Our target is a bacterial maturase.

Target sequence: MRWSDKAFAEFKRRVRKLTGRSWGVSMEYRFEKLAEYLRGWVGYFGISEYYRPIPEIDHWLRRRVRMCYLKRWRWCRTKVRELVKLGTNLRLAISIGLSRKGPYRLAKTLATQSGMTNKWLKDQGLLSVKELWVNIHYPATAR

Starting nanobody, numbered sequentially like the target: DVQLQASGGGSVQAGGSLRLSCVASQNITDLNPMGWYRQVPGSQRERVALIFDDLIEYAGSVEGRFTISRDNAKNSIYLQMNNLKPEDSAVYYCRAYIRGNYWGQGTQVTVSS

Here is the predicted structure of the unmutated complex.
């Protein structure tokens, strides 16, 4: 079984809504709603084949969430402070804070990713489609 | 239709090492989840190690001692088992997801004290 093009387009539409930068909820609430949707979607469709590369989906999802954080850090000095706290090199953090690029473009940069790592995002509550899929198809015990 | 050929089992003294191999009959990529399970008589198969893209997971009882690896050019995965213990004795099965789940026939690992 695999995703249809229509089902995948709807998945992306729903994720875009839940990661919308103008949706004014806490990140904690956003992760809660993302978790509900991702678990339901993976569980309902029972992803058994790769319609699109699952790692590519997780990369896109993480980029969307990084965008949300960058949008919330409205000021140059806030972006610099928060990225340095997360481990980004100071010079690179300053380049992000001074940039005129929008938060979605900035979310793709290595400077942003060096602070908001995959591990840090997971610790904040972001689920991985890859891990959800693995838990369905590679359970801890099997018959 | 996919076939998986597991090999490399055998008998070894406690503290020893073995390397299991599993060869798939079709081309594999990093996007094909693969792993190793083991089974003792009377129990279900238990996941020992998993590899899927950059995701690698181990059972807690083998972490630090076992290493899973993949060589897509050889359509193979491997399980390097170090510091073996008698409780590691089991039939080891490889498993692959290639448009469905497939199991190898298993290879016996016996660790004597």
């Amino acid at each position: 079984m695999r995703w249809s093009d229509k089902a995948f387009a709807e998945f992306k539409r729903r994720v875009r809504k839940l990661t919308g930068r103008s949706w004014g909820v806490s990140m904690e609430y956003r992760f809660e709603k993302l978790a509900e949707y991702l678990r339901g979607w993976v569980g309902y469709f029972g992803i058994s084949e790769y319609y699109r590369p699952i790692p590519e989906i997780d990369h896109w999802l993480r980029r969307r969430v990084r965008m949300c954080y960058l949008k919330r850090w409205r000021w140059c000095r806030t972006k610099v402070r928060e990225l340095v706290k997360l481990g980004t090199n100071l010079r690179l953090a300053i380049s992000i804070g001074l940039s005129r690029k929008g938060p979605y473009r900035l979310a793709k940069t290595l400077a942003t990713q060096s602070g908001m790592t995959n591990k840090w995002l997971k610790d904040q509550g972001l689920l991985s489609v890859k891990e959800l899929w693995v838990n369905i198809h590679y359970p801890a015990t099997a018959r | 239709d996919v076939q998986l050929q597991a090999s490399g089992g055998g008998s070894v003294q406690a503290g020893g090492s073995l390397r299991l191999s599993c060869v798939a009959s079709q081309n594999i990529t990093d996007l094909n989840p693969m792993g190793w399970y083991r089974q003792v008589p009377g129990s279900q198969r238990e996941r020992v190690a998993l590899i899927f893209d950059d995701l690698i997971e181990y059972a807690g009882s083998v972490e630090g001692r076992f290493t899973i690896s993949r060589d897509n050019a050889k359509n193979s995965i491997y399980l390097q088992m170090n510091n073996l213990k008698p409780e590691d004795s089991a039939v080891y099965y490889c498993r692959a997801y290639i448009r469905g789940n497939y199991w190898g026939q298993g290879t016996q690992v016996t660790v004597s004290s």

Every structure and change in binding here comes from a computational model of the interface, and none is measured.

## Position 97

Our first candidate is Y97K, and it is predicted to bind the target far better. In the binder's CDR3, Tyr97 lies against the target's Trp133, His137 and Tyr138 and hydrogen bonds to the Ser48 backbone. Lysine gives up that bond and His137, but keeps Trp133, reaches Tyr51 and forms a salt bridge with Glu49. It probably suits this spot because its long stem can lie along aromatic rings while its tip meets an acid. This becomes the template, the design we build on.

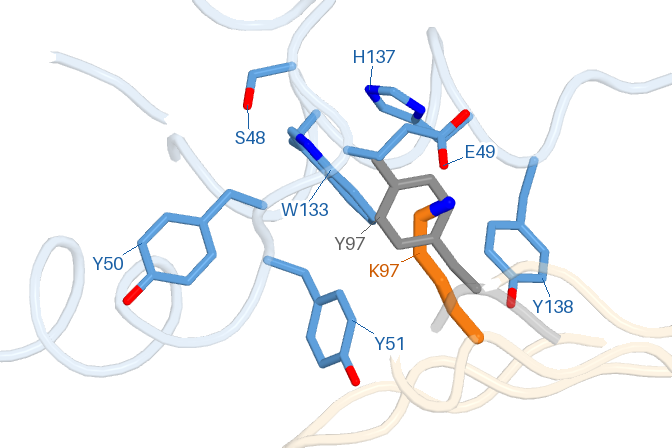
Y97K near target Glu49, Tyr51, Trp133 and Tyr138, with the old side chain gray, the new one orange and target residues blue. Dashes in these pictures mark polar contacts in a single prediction; the text follows the consensus of the predictions, so the two can differ.

## Positions 31 and 101

With L31S and N101D introduced, predicted affinity rises. In CDR1, Leu31 rests on the target's Pro55, which the smaller serine only grazes. In CDR3, Asp101 trades a hydrogen bond with target Glu49 for an uncomfortable pairing of like charges. Neither explains the gain, although binder Asp53 picks up a hydrogen bond to target His59. We carry both changes forward.

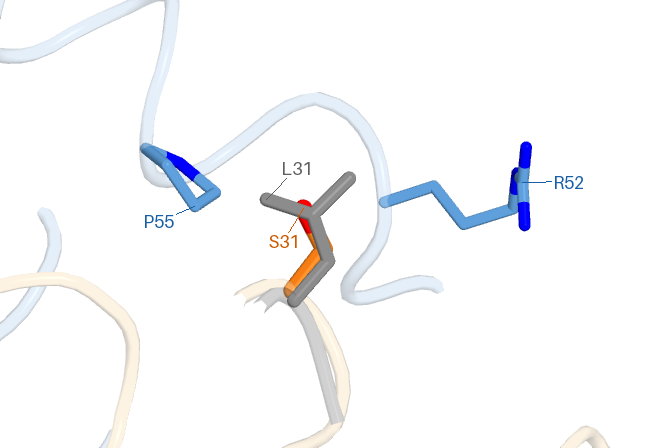
L31S beside target Arg52 and Pro55.

## Positions 35 and 55

Judged against the template, G35R with L55G confers greatly diminished predicted binding. The model cannot place this candidate reliably, so we have only the old contacts. Gly35 in CDR1 just brushes the target's Tyr138, while Leu55 in CDR2 lies across its Lys130, Glu131 and Val134. Arginine may crowd the first site, and glycine removes the side chain from the second.

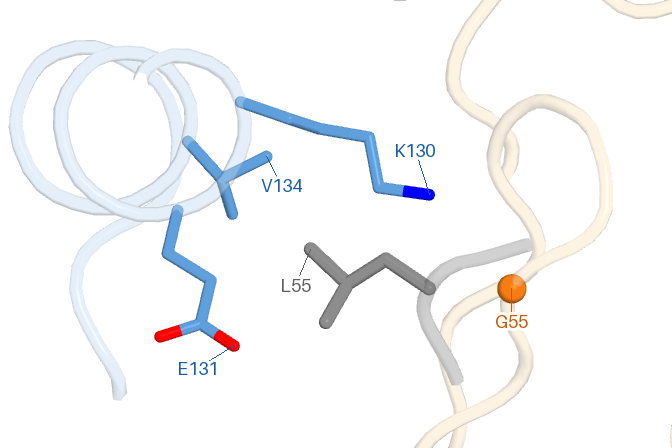
L55G with target Lys130, Glu131 and Val134.

## Positions 50 and 52

The L50F and F52L candidate is expected to bind much worse, again with no trustworthy pose. In the template's CDR2, Leu50 meets the target's Val134 and Tyr138, and Phe52 nestles among its Ile54, Pro55, Lys130, Trp133 and Val134. The swap preserves greasy character, so shape is the likely problem, at either position or both.

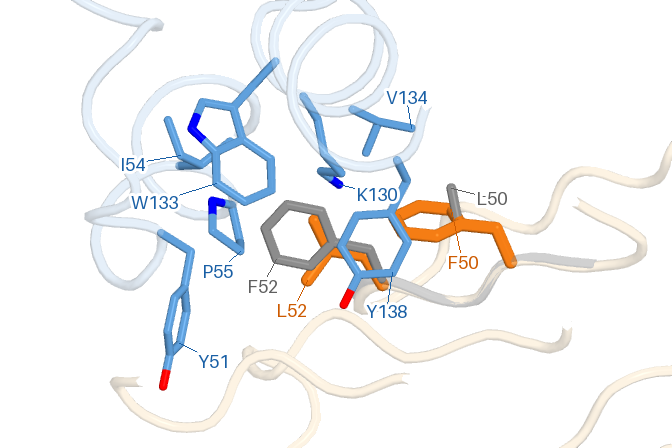
L50F and F52L laid onto the template's pose, near target Ile54, Pro55, Trp133, Val134 and Tyr138.

## Positions 32 and 54

With N32I and D54I in place, computed affinity falls steeply, and no dependable pose emerges. Asn32 in CDR1 hydrogen bonds to the target's Tyr51. Asp54 in CDR2 forms salt bridges with its Arg62 and Lys130 and a hydrogen bond with Asn118. An isoleucine side chain can do none of this, though we cannot say which loss matters more.

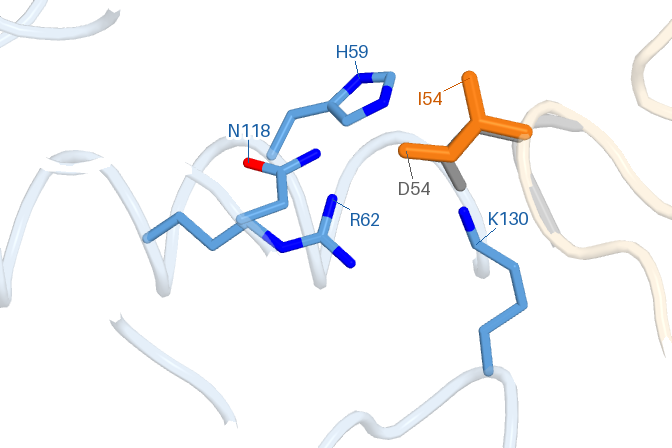
D54I laid onto the template's pose, near target Arg62, Asn118 and Lys130.

## Positions 50 and 99

Against the template, L50F with R99K sharply weakens predicted binding. Phe50 still touches the target's Val134 and Tyr138, and Lys99 in CDR3 keeps its backbone bond to Tyr51. Elsewhere, though, binder Pro33, Arg47 and Arg95 lose contacts with target His137 or Tyr138. Both candidates containing L50F fare badly, so I suspect the ring displaces its neighbours, but it is never tested alone.

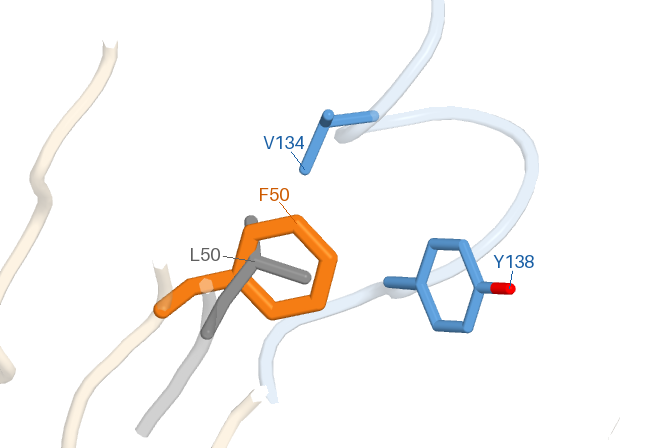
L50F against target Val134 and Tyr138.

## Position 35

The G35L candidate is predicted to bind about as well as the template. Leucine presses on the target's Tyr138, which glycine hardly reaches, and binder Asp101 gains a hydrogen bond to that tyrosine. Meanwhile, binder Pro33, Tyr37 and Gln44 lose contacts along target Tyr138 to Thr141. Gains and losses seem to cancel, and we keep the template.

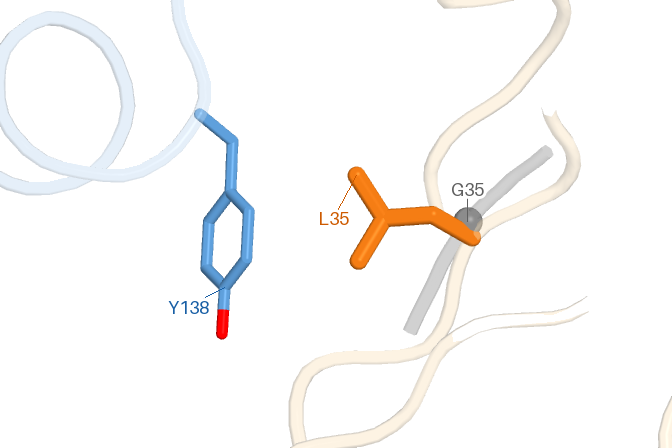
G35L next to target Tyr138.

## Positions 32 and 33

With N32R and P33L introduced, modelled affinity drops. Arg32 leans on the target's Tyr51 without the hydrogen bond asparagine makes. Its CDR1 neighbour, Leu33, reaches target Val134 but loses proline's contact with Tyr51 and backbone bond to Tyr138. Binder Phe52 also leaves target Ile54 and Pro55, which suggests the disturbance spreads into CDR2.

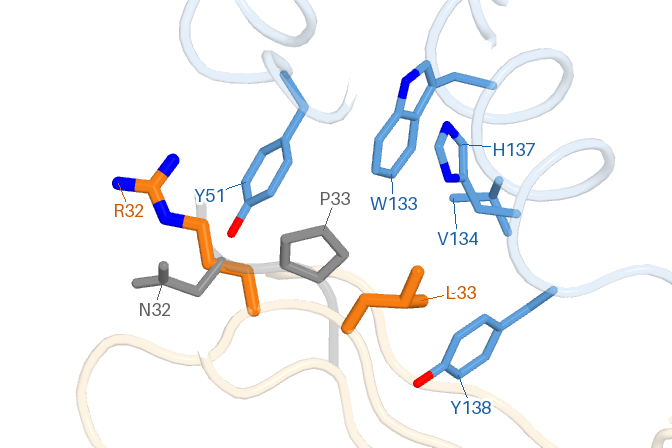
N32R and P33L near target Tyr51, Trp133, Val134 and Tyr138.

## Positions 35 and 55

Compared with the template, G35D with L55F gives far poorer predicted binding. Asp35 only skims the target's Tyr138, and Phe55 covers the same target residues as leucine. Binder Pro33 and Tyr37 lose hydrogen bonds, but they also do so with G35L at no net cost. The contacts leave this drop unexplained, though an unpaired charge at 35 could be costly.

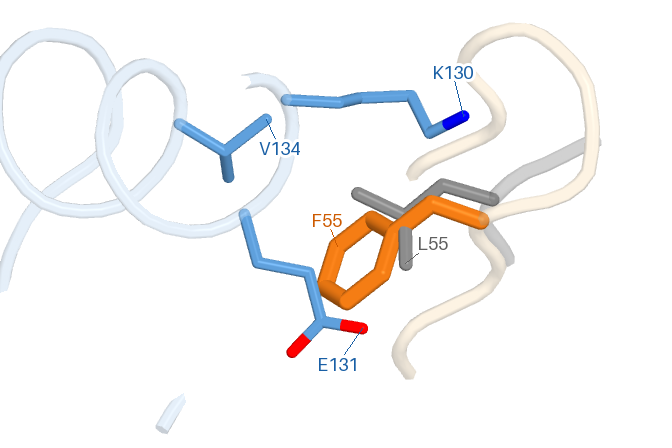
L55F against target Lys130, Glu131 and Val134.

## Position 53

The D53T candidate is computed to bind worse. Asp53 in CDR2 makes a salt bridge with the target's Lys130 and a hydrogen bond with His59. Threonine stays on target Pro55 and hydrogen bonds to Lys130, but loses the charge pairing and His59. Binder Asp54 also parts from target Arg62. This basic patch appears to want a negative charge.

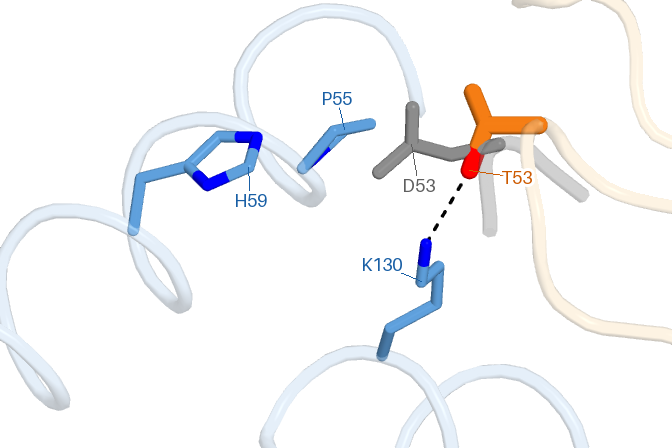
D53T with target Pro55, His59 and Lys130.

## Position 97

With K97V introduced, expected affinity declines. Valine keeps the backbone bond to the target's Tyr138 and still touches Glu49, but cannot form lysine's salt bridge. It also loses target Tyr51 and Trp133. Both length and charge could matter here.

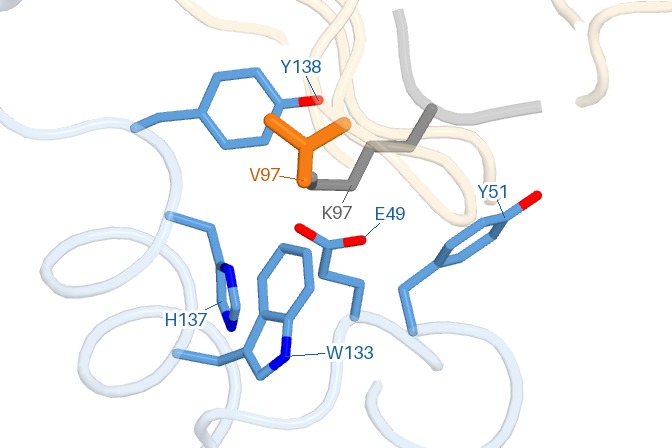
K97V among target Glu49, Tyr51, Trp133 and Tyr138.

## Positions 54 and 98

Relative to the template, D54R with I98M greatly reduces predicted binding, and the pose is too uncertain to read. Ile98 in CDR3 makes only glancing contact with the target's Tyr51. Position 54 is the likelier culprit, since arginine would bring positive charge to where aspartate pairs with target Arg62 and Lys130. That remains an inference from a double change.

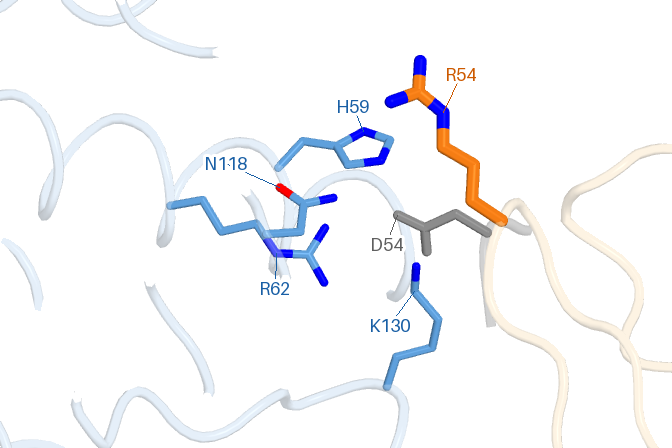
D54R laid onto the template's pose, near target Arg62, Asn118 and Lys130.

## Position 97

The K97I candidate is predicted to bind less well. Isoleucine retains the target's Tyr51, Trp133 and Tyr138, yet loses the salt bridge to Glu49, and binder Arg99 loses its backbone bond to Tyr51. Tyrosine, valine and isoleucine all trail lysine, which points to the positive charge as its advantage.

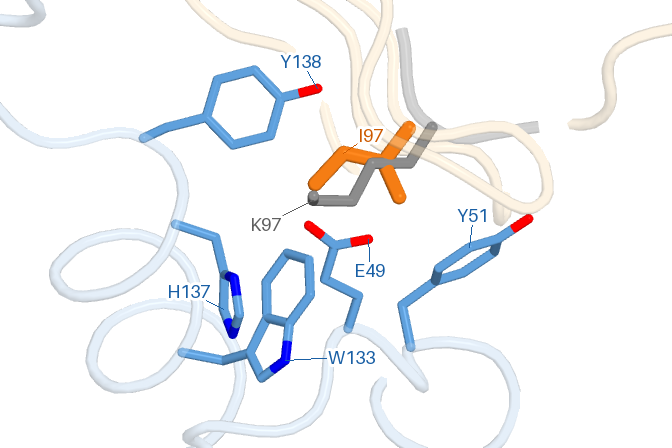
K97I among target Glu49, Tyr51, Trp133 and Tyr138.

## Positions 33 and 101

With P33I and D101Y together, computed affinity falls. Tyr101 removes the like charge near the target's Glu49, and both touches and hydrogen bonds to His137. But Ile33 loses target Tyr51 and the backbone bond to Tyr138. Binder Asn32 also lets go of Tyr51, and Phe52 slips off target Ile54 and Pro55. These losses apparently outweigh the gains.

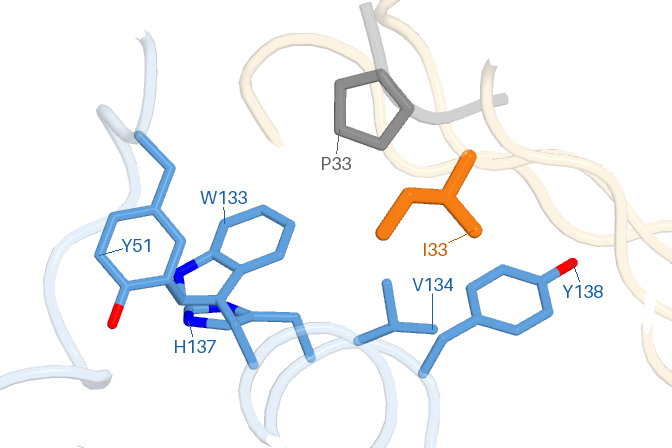
P33I near target Tyr51, Trp133 and Tyr138.

## Position 33

Judged against the template, P33I alone confers much weaker predicted binding, so Tyr101 may have been softening the blow. Here isoleucine keeps proline's contacts, but binder Phe52 loses target Trp133, Asp53 loses His59, and Arg47 no longer lies against Tyr138. Perhaps proline's rigid ring holds CDR1 in a shape its neighbours depend on, which would fit the leucine result too.

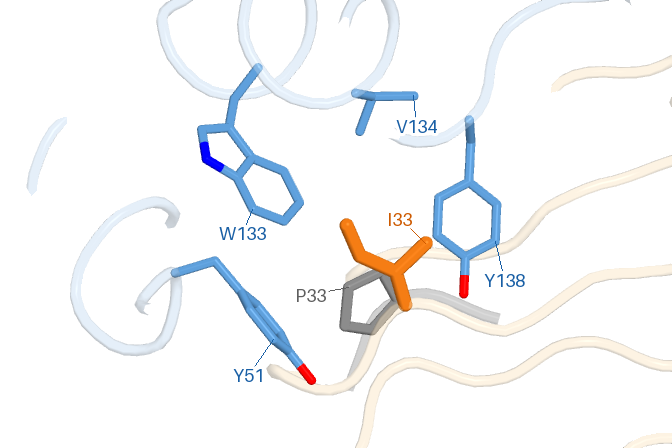
P33I with target Tyr51, Trp133, Val134 and Tyr138.

## Positions 32 and 35

The N32D and G35L candidate is predicted to bind better. Asp32 preserves the hydrogen bond to the target's Tyr51 and adds a salt bridge with Arg52, which binder Ser31 now touches too. Leu35 settles on target Tyr138, again costing binder Pro33 and Tyr37 their hydrogen bonds. Since G35L alone is neutral, the new charge pair probably drives the gain, though it may need the leucine. Both changes join the template.

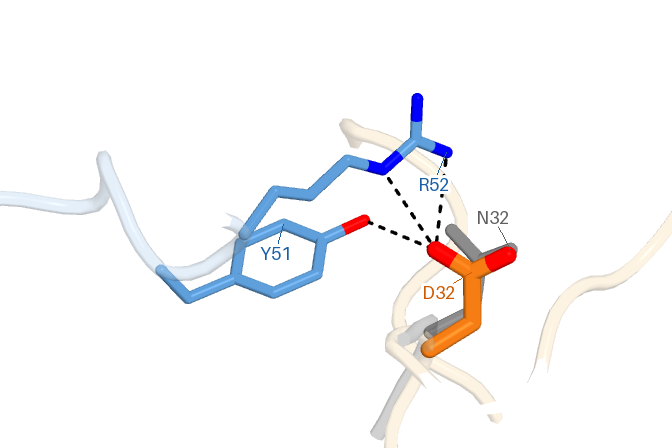
N32D with target Tyr51 and Arg52.

## Positions 52 and 56

With F52W and I56T introduced, modelled affinity holds steady. Tryptophan keeps phenylalanine's partners and adds the target's Tyr51, while binder Pro33 loses target Trp133 and Leu55 loses Val134. Position 56 in CDR2 has no lasting target contact with either side chain. The template stays.

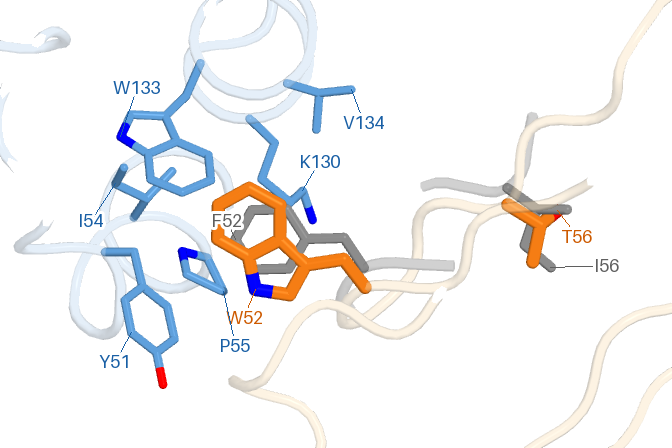
F52W and I56T, shown with target Tyr51, Ile54, Pro55, Trp133 and Val134.

## Position 52

Against the template, F52W alone leaves predicted binding about the same. The same contacts come and go, so I56T seems to contribute little. The larger ring apparently fits, but gains target Tyr51 at its neighbours' expense. We keep phenylalanine.

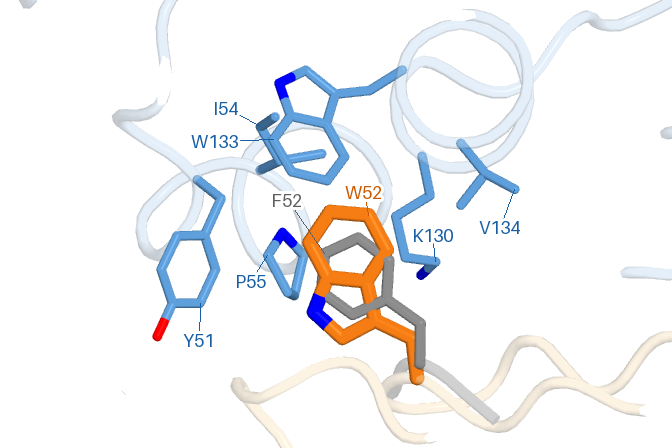
F52W among target Tyr51, Ile54, Pro55, Lys130, Trp133 and Val134.

## What the predictions favor

The best design carries L31S, N32D, G35L, Y97K and N101D, and is predicted to bind far better than the starting nanobody.

Final sequence: DVQLQASGGGSVQAGGSLRLSCVASQNITDSDPMLWYRQVPGSQRERVALIFDDLIEYAGSVEGRFTISRDNAKNSIYLQMNNLKPEDSAVYYCRAKIRGDYWGQGTQVTVSS

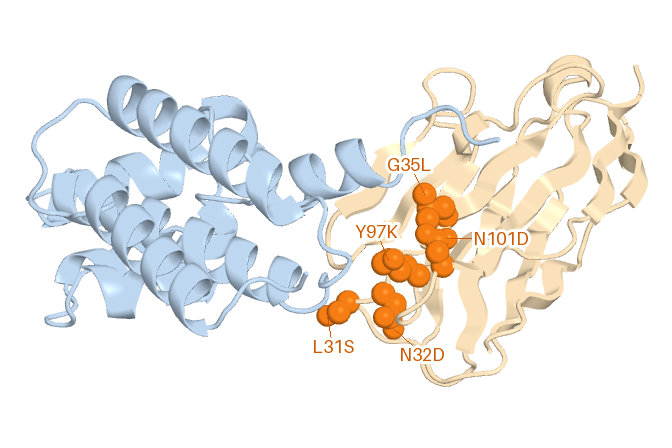
The final complex, with the target pale blue, the binder pale orange and side chains that differ from the start as orange spheres.

So what does this target want? The predictions favor matched charges around a hydrophobic core. On the binder, that means lysine at 97 for target Glu49, aspartate at 32 for Arg52, and aspartates at 53 and 54 for the patch formed by His59, Arg62 and Lys130.

In the core, they favor proline at 33 against target Tyr51, Trp133 and Tyr138, and phenylalanine or tryptophan at 52 between Pro55 and Trp133. Leucines at 50 and 55 cover target Val134, and leucine at 35 is tolerated against Tyr138. Ser31 and Asp101 help as a pair, for unclear reasons.

The clearest things to avoid are replacing Pro33 and removing the charge at 53 or 97. On evidence from paired changes only, also avoid losing the acid at 54, putting charge at 35 or resizing the leucines at 50 and 55. Above all, judge a change by what happens to its neighbours as well as by the contacts it adds.